# An antibody Fv against a helical patch of a sigma-70 factor

A lone tryptophan sits among glutamates and aliphatic side chains at the binding site on this target, an RNA polymerase sigma factor of the sigma-70 family from Actinomycetes (possibly one domain of it). The binder is an antibody Fv with a heavy chain (HC) and a light chain (LC). Structures and effects on binding all come from prediction, so they are plausible estimates and not measurements.

Target: MLRSALARLKPEEREVLGLVAWEDLTVAEAGRVLDIPAGTARRLLHQARKTLRETPEVAALLRVPTT

Starting Fv: VH: QVQLQESGPGLVKPSETLSLTCTVSGGSISSSYYHWGWIRQPPGKGLEWIGSIHYSGSTNYNPSLKSRVTISVDTSKNQFSLKMNSMTAADTAVYYCARAFQPLFPPPGSGPAGQFSYWGQGTLVTVSS VL: QSALTQPPSVSGAPGQRVAISCTGSSANIGGGNSAHWYQQLPRTAPKLLIYGDNIQISGVPDRFSGSQSGTSASLVITGLQPEDEADYFCQSVDNSLGASVFGTGTKVTVL

Co-folded model of the target and the binder:
Amino acid sequence: MLRSALARLKPEEREVLGLVAWEDLTVAEAGRVLDIPAGTARRLLHQARKTLRETPEVAALLRVPTT
Amino acid sequence: QVQLQESGPGLVKPSETLSLTCTVSGGSISSSYYHWGWIRQPPGKGLEWIGSIHYSGSTNYNPSLKSRVTISVDTSKNQFSLKMNSMTAADTAVYYCARAFQPLFPPPGSGPAGQFSYWGQGTLVTVSS
Amino acid sequence: QSALTQPPSVSGAPGQRVAISCTGSSANIGGGNSAHWYQQLPRTAPKLLIYGDNIQISGVPDRFSGSQSGTSASLVITGLQPEDEADYFCQSVDNSLGASVFGTGTKVTVL
Repeated sequence: MLRSALARLKPEEREVLGLVAWEDLTVAEAGRVLDIPAGTARRLLHQARKTLRETPEVAALLRVPTT
Repeated sequence: QVQLQESGPGLVKPSETLSLTCTVSGGSISSSYYHWGWIRQPPGKGLEWIGSIHYSGSTNYNPSLKSRVTISVDTSKNQFSLKMNSMTAADTAVYYCARAFQPLFPPPGSGPAGQFSYWGQGTLVTVSS
Repeated sequence: QSALTQPPSVSGAPGQRVAISCTGSSANIGGGNSAHWYQQLPRTAPKLLIYGDNIQISGVPDRFSGSQSGTSASLVITGLQPEDEADYFCQSVDNSLGASVFGTGTKVTVL
């Protein structure tokens, strides 16, 4: 379930999501770790969360709103 | 801003061991977010990854070089190092150290991943009698 | 270790578009790994430009764009400028080798 949900994400989306959800970084901090603009990191996180909304159990574990 | 600088001899005799050190400044080598790598480039040719190290001591090596390469880290000096045995003329190259991002969810069995975001300026190592 | 395949050279006049291909396999780009793109100006270290599906590193001009699909990746430079004359390398991770692999390199010439 978790592995299959993460596999739906592009690698770059998964990287930002992992830094925010598991490492408790802000999205701006995640952007700095990846050397990308904060706006780019926000868009990647938004897309990752959008993709995961269809899987509420995974979304709850990643602190992603289901609705 | 993080900076990396290679140091070591520019000339090595055939069959001898190359020893290079990379000094990291403006940031800590003790970071779970990154691996620290060595990459080389023969003059006029492409890039070849040699190996990478995490500050915990975990290493990954290019399979074609693994038998003669050792990478180590010294966290107290904020440095990591390359030793390469049995040097030949084919090993003449510019040697770079670089920092790479460590993905949290790598594919199973993958090597050290990540984009090399910062590079040293490189040091030419010539293997000659 | 295997290399990713790139054309040896491409060229264009100032203002034109050039594209550089990076051909991998199911073991690397096609195995869930991002492709990364580096610019190497003469006598300098490589500089990371783009990774994945058009993720630009901070400070990289918008005229550089990247994409990947299947087992391949592409770097596109639009509005080509004289300072873009350099070598360009792709890079990914090969799951079967457990290794980082670079492309063969492409020289971009500005006419």

Numbering is sequential along each chain, not by an antibody scheme. Binder residues carry HC or LC, and unprefixed residues belong to the target. The tryptophan, W22, shares a helical stretch with E12, E15, L19 and E23, while V33 and L34 lead into a loop holding D35, I36 and P37. Each round modifies the baseline, the best design so far.

## The helical face and its acidic rim

Round 1 makes HC F101L + LC G32Y + LC I55Y. HC F101 rests against E15, L19, V33 and L34, LC G32 grazes P11, and LC I55 meets E12, I36, T40 and L44. Predicted affinity decreases relative to the baseline. The leucine keeps only L34, LC Y55 loses I36, and LC Y32 stays peripheral. Thinner hydrophobic coverage is a likely cause, though no substitution can be singled out.

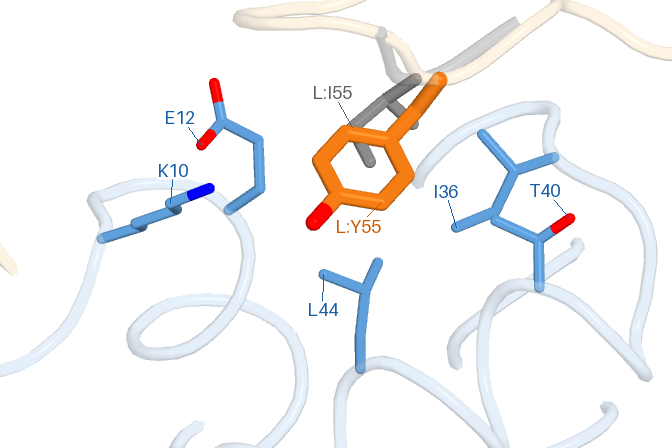
LC I55Y beside K10, E12, I36, T40 and L44, with the old side chain in gray, the new one in orange and target residues in blue. Throughout, dashed lines are the polar contacts of just the one model drawn; the discussion ignores those that don't recur across predictions.

Round 2 makes HC S32R, at a CDR-H1 serine with no lasting target contact. Binding is expected to increase over the baseline. The arginine forms a salt bridge with E23, and neighboring HC Y33 gains a hydrogen bond to the same glutamate. A long, positive side chain apparently reaches a carboxylate that serine cannot. The substitution is carried forward.

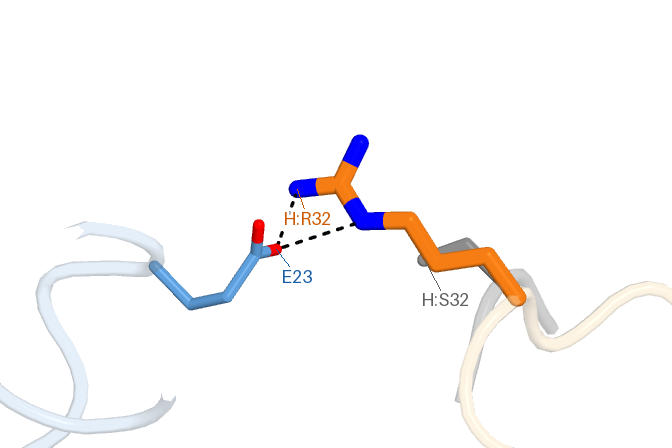
HC S32R beside E23.

Round 3 makes HC P103F, where the CDR-H3 proline only brushes E15. The modelled affinity is severely compromised. The ring lies against E15, but HC F101 loses L19, and hydrogen bonds from LC D53 to E12 and LC S58 to D35 disappear. Proline restricts the backbone, so its value may lie in shaping the loop.

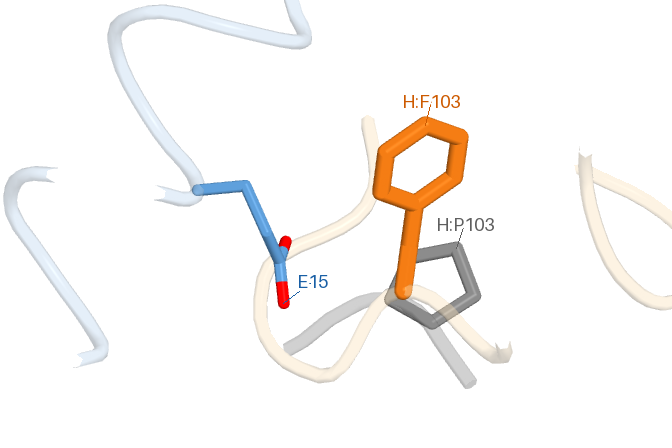
HC P103F beside E15.

Round 4 makes HC Y33A + HC F101L. HC Y33 covers L19, E23 and V33 and hydrogen bonds to E23, while HC F101 spans E15, L19, V33 and L34. Predicted affinity falls sharply. No reliable bound arrangement emerges, so new contacts cannot be read. Removing both rings plausibly strips the cover from L19 and V33.

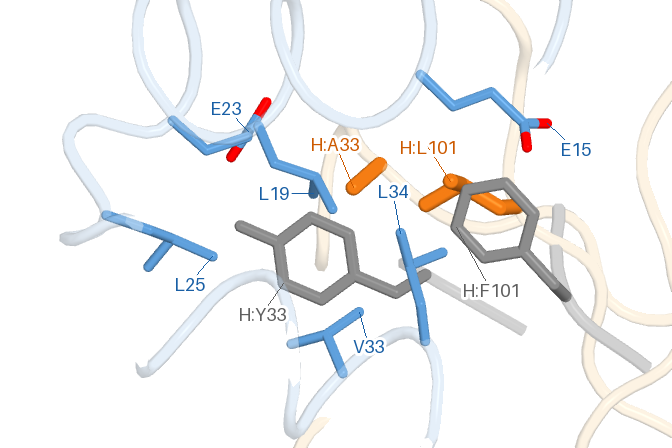
HC Y33A + HC F101L with E15, L19, E23, L25, V33 and L34.

Round 5 makes HC F105E. The phenylalanine lies against R14, G18 and W22, and its backbone hydrogen bonds to E15. Binding is expected to drop far below the baseline. The glutamate retains only W22, and the HC Y33 hydrogen bond to E23 is lost. It probably trades a broad nonpolar surface for a charge ill suited to this acidic helix.

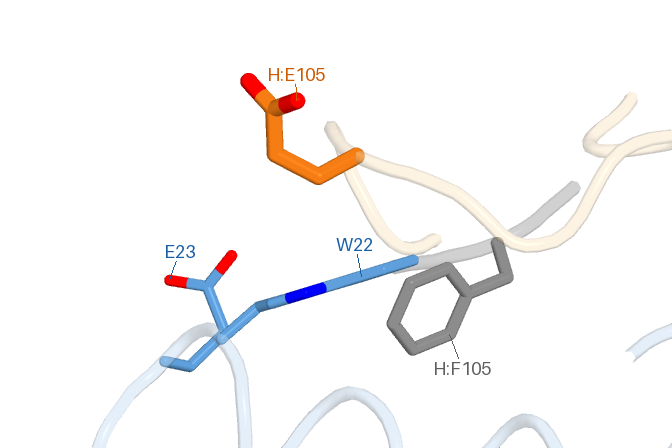
HC F105E near W22 and E23, with the old binder laid onto the new pose.

## The D35 loop and the flanking helices

Round 6 makes HC R99K, at an arginine that forms a salt bridge with D35. Affinity is compromised in the prediction. The lysine makes no steady target contact despite keeping the charge. Arginine's longer reach and forked guanidinium group seem necessary for this pairing.

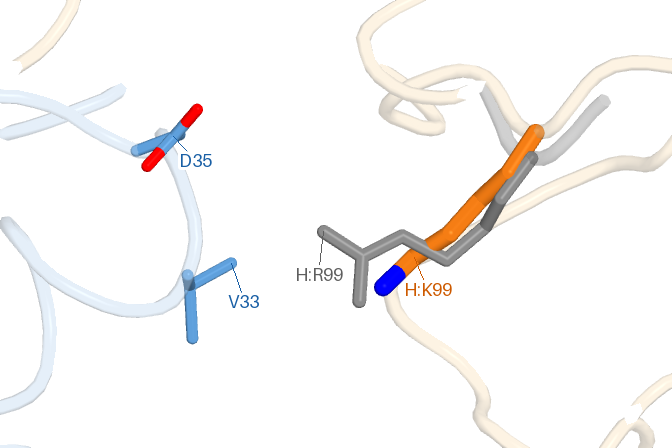
HC R99K with V33 and D35.

Round 7 makes LC S34A + LC S58H. LC S34 hydrogen bonds to E12. LC S58 touches P37 and bonds to the D35 backbone through both its hydroxyl and its own backbone. Computed affinity decreases. The alanine rests on P11, while the histidine keeps P37 and only the backbone-to-backbone bond. Losing either hydroxyl could explain the decline.

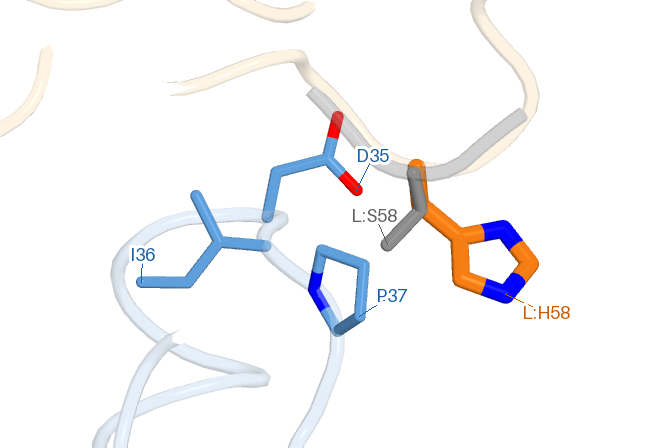
LC S58H with D35, I36 and P37.

Round 8 makes HC Y33P + HC P103M. The tyrosine engages L19, E23 and V33, and the proline skims E15. Binding is expected to weaken greatly. HC P33 keeps only L19, the methionine still scarcely reaches E15, and HC L104 lets go of L19 and E23. Both positions have already featured in large predicted losses, so the missing ring, altered loop shapes or both may be responsible.

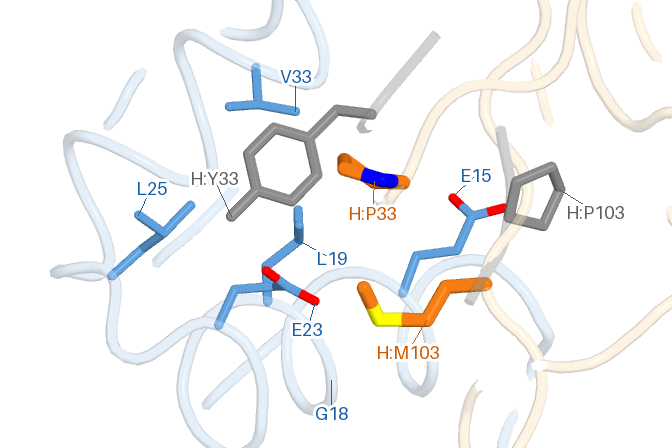
HC Y33P + HC P103M with E15, G18, L19, E23, L25 and V33.

Round 9 makes HC Y34A + LC S58A. HC Y34 leans on V33 and hydrogen bonds to its backbone, while LC S58 holds the D35 backbone and touches P37. Modelled affinity is heavily compromised. HC A34 has no persistent contact, and LC A58 keeps only P37. The pair removes hydrogen bonds to the target's main chain, which likely hold the Fv in register along this loop.

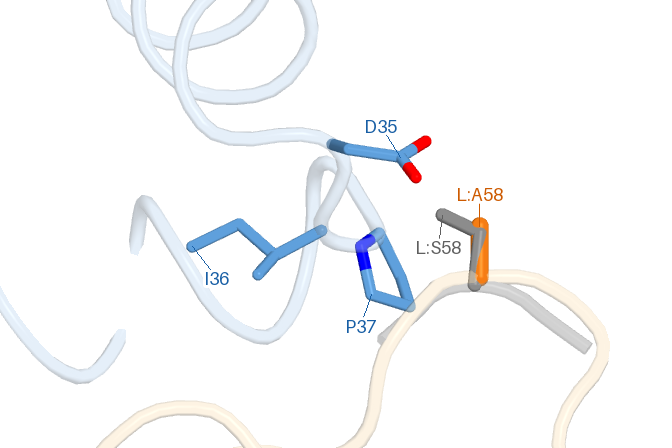
LC S58A with D35, I36 and P37.

Round 10 makes HC L104K + LC Y51K + LC I55L. HC L104 covers G18, L19 and E23, with a backbone hydrogen bond to E15. Framework residue LC Y51 meets E12, L34 and I36, and LC I55 meets E12, I36 and L44. Predicted affinity decreases steeply. HC K104 forms a salt bridge with E23 and LC K51 bonds to the L34 backbone, but HC K104 abandons G18 and L19, and LC L55 loses I36. New polar contacts seem poor compensation for that nonpolar fit.

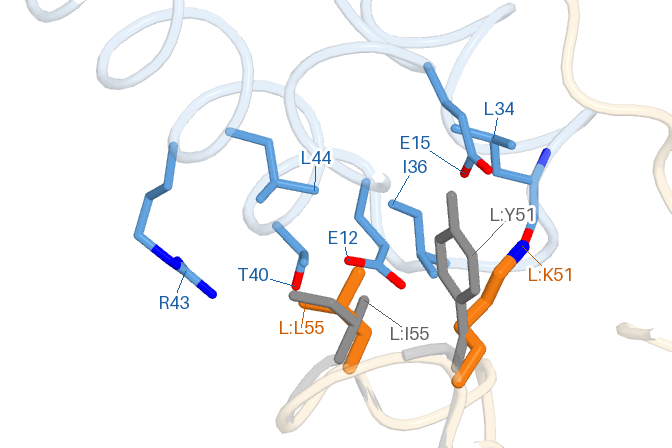
LC Y51K + LC I55L with E12, E15, L34, I36, T40 and L44.

## CDR-H3 and its surroundings

Round 11 makes HC F101Y + HC A113L. The phenylalanine contacts E15, L19, V33 and L34, and the alanine has no stable target contact. Binding is expected to increase relative to the baseline. The tyrosine gives up L19, keeps the rest and adds a hydrogen bond to E15, while HC L113 stays off the target. The hydroxyl is the likelier explanation, although it is not tested alone. Both substitutions are carried forward.

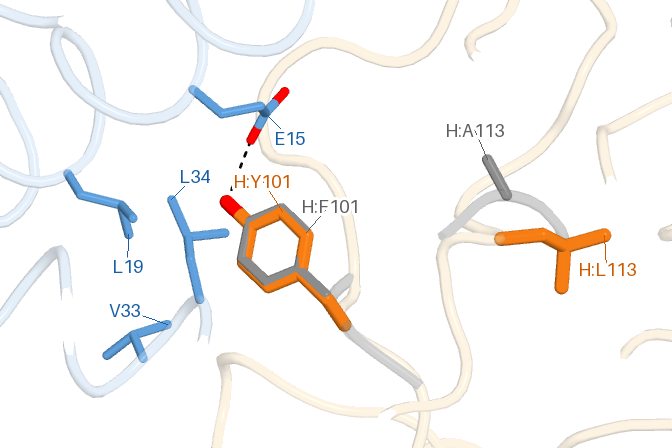
HC F101Y + HC A113L with E15, L19, V33 and L34.

Round 12 makes HC Y101Q + HC S117P. The tyrosine bonds to E15 and covers V33 and L34, and the serine hydrogen bonds to D35. Predicted affinity is badly compromised. Glutamine preserves the E15 bond but loses V33, and proline touches D35 without bonding to it. The HC Y34 bond to V33 and the LC S58 hydroxyl bond to D35 also vanish. A donor without a ring may be insufficient, though the proline could equally be disruptive.

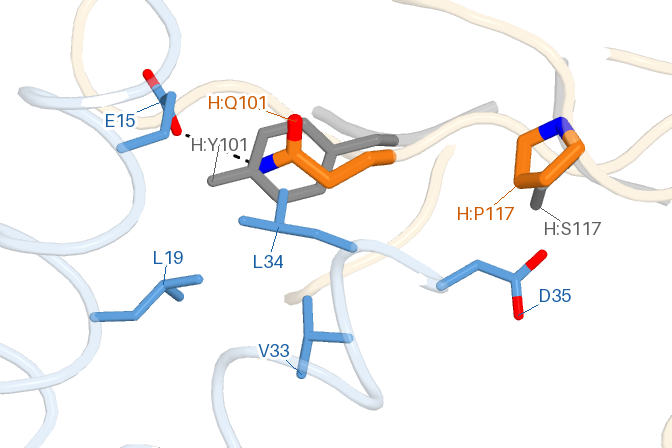
HC Y101Q + HC S117P with E15, L19, V33, L34 and D35.

Round 13 makes HC Y34F + HC Y101F + LC S34Y. The old hydroxyls bond to the V33 backbone, E15 and E12, respectively. Computed affinity falls far below the baseline. Both phenylalanines keep their nonpolar contacts and LC Y34 rests on P11, but none of those hydrogen bonds survives. Ring contact alone appears inadequate, though the cost cannot be divided among the substitutions.

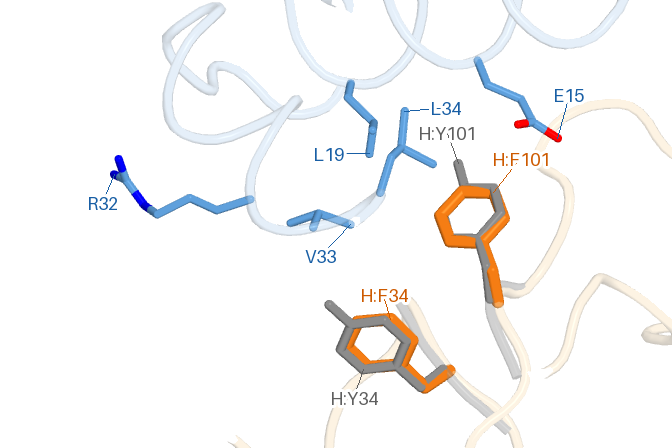
HC Y34F + HC Y101F with E15, L19, R32, V33 and L34.

Round 14 makes HC Y118K, at a tyrosine in marginal contact with D35. Binding is expected to stay about level with the baseline. The lysine forms a salt bridge with D35, which perhaps adds little because HC R99 already pairs with that aspartate. The substitution is not kept.

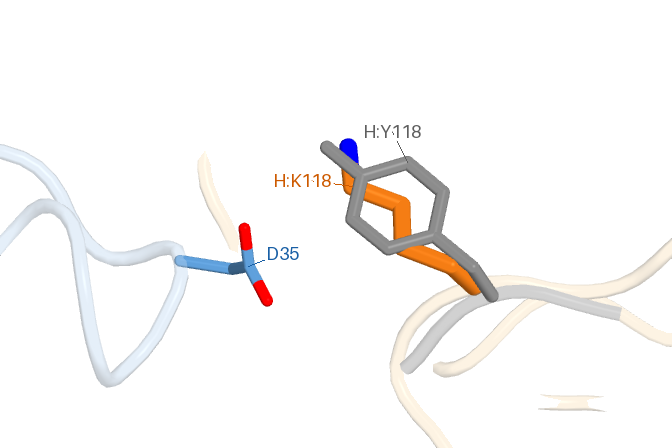
HC Y118K beside D35.

Round 15 makes HC A100G + HC G111P + LC Q56R. Neither HC residue has a steady target contact, and LC Q56 just grazes I36 and P37. Predicted affinity is improved. The new residues are no more engaged than the old, and LC Y51 merely shifts from L34 to I36. The contacts do not explain the gain, though a change in CDR-H3 flexibility is conceivable. All three are carried forward.

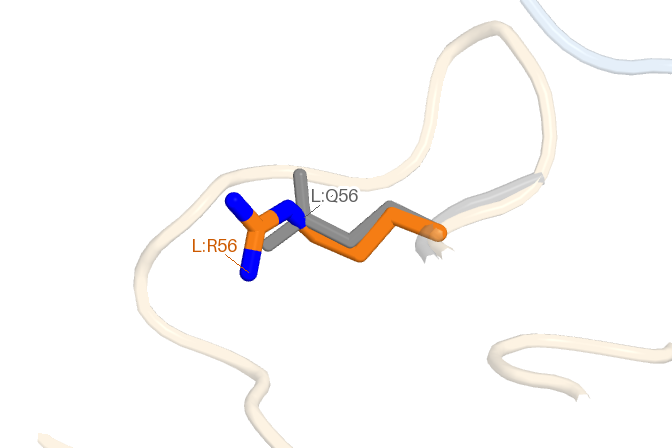
LC Q56R, with no target residue close enough to be drawn.

## What the site wants

The best design carries HC S32R + HC A100G + HC F101Y + HC G111P + HC A113L + LC Q56R. Its interface is modelled with confidence, and its predicted binding is far stronger than that of the starting Fv.

Final Fv: VH: QVQLQESGPGLVKPSETLSLTCTVSGGSISSRYYHWGWIRQPPGKGLEWIGSIHYSGSTNYNPSLKSRVTISVDTSKNQFSLKMNSMTAADTAVYYCARGYQPLFPPPGSPPLGQFSYWGQGTLVTVSS VL: QSALTQPPSVSGAPGQRVAISCTGSSANIGGGNSAHWYQQLPRTAPKLLIYGDNIRISGVPDRFSGSQSGTSASLVITGLQPEDEADYFCQSVDNSLGASVFGTGTKVTVL

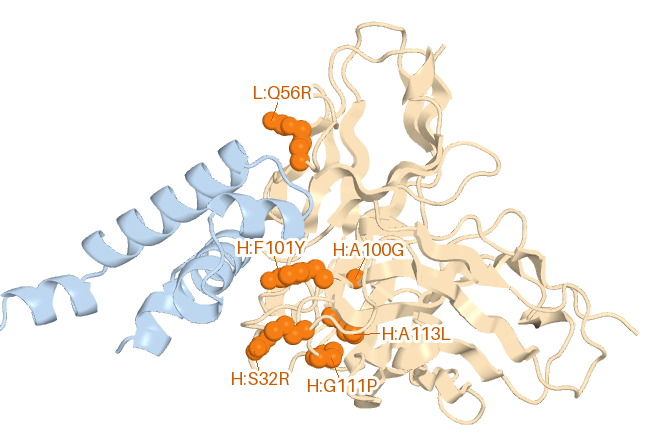
The whole final complex, with the target in pale blue, the binder in pale orange and side chains that differ from the start as orange spheres.

The predictions favor aromatic and aliphatic cover over the helices: HC Y33 on L19 and V33, HC L104 on G18 and L19, HC F105 on W22, and LC Y51 and LC I55 on I36. Around that cover, they favor arginines at HC 32 for E23 and HC 99 for D35.

They also favor well-placed hydroxyls: tyrosines at HC 101 for E15 and HC 34 for the V33 backbone, and serines at LC 34 for E12, HC 117 for D35 and LC 58 for the D35 backbone. These preferences come from combined substitutions and are less certain individually.

The models argue against shrinking the interface rings, putting charges in place of nonpolar cover, replacing HC P103 with a bulky residue, or swapping HC R99 for lysine. An extra salt bridge to the already paired D35 brings no predicted gain.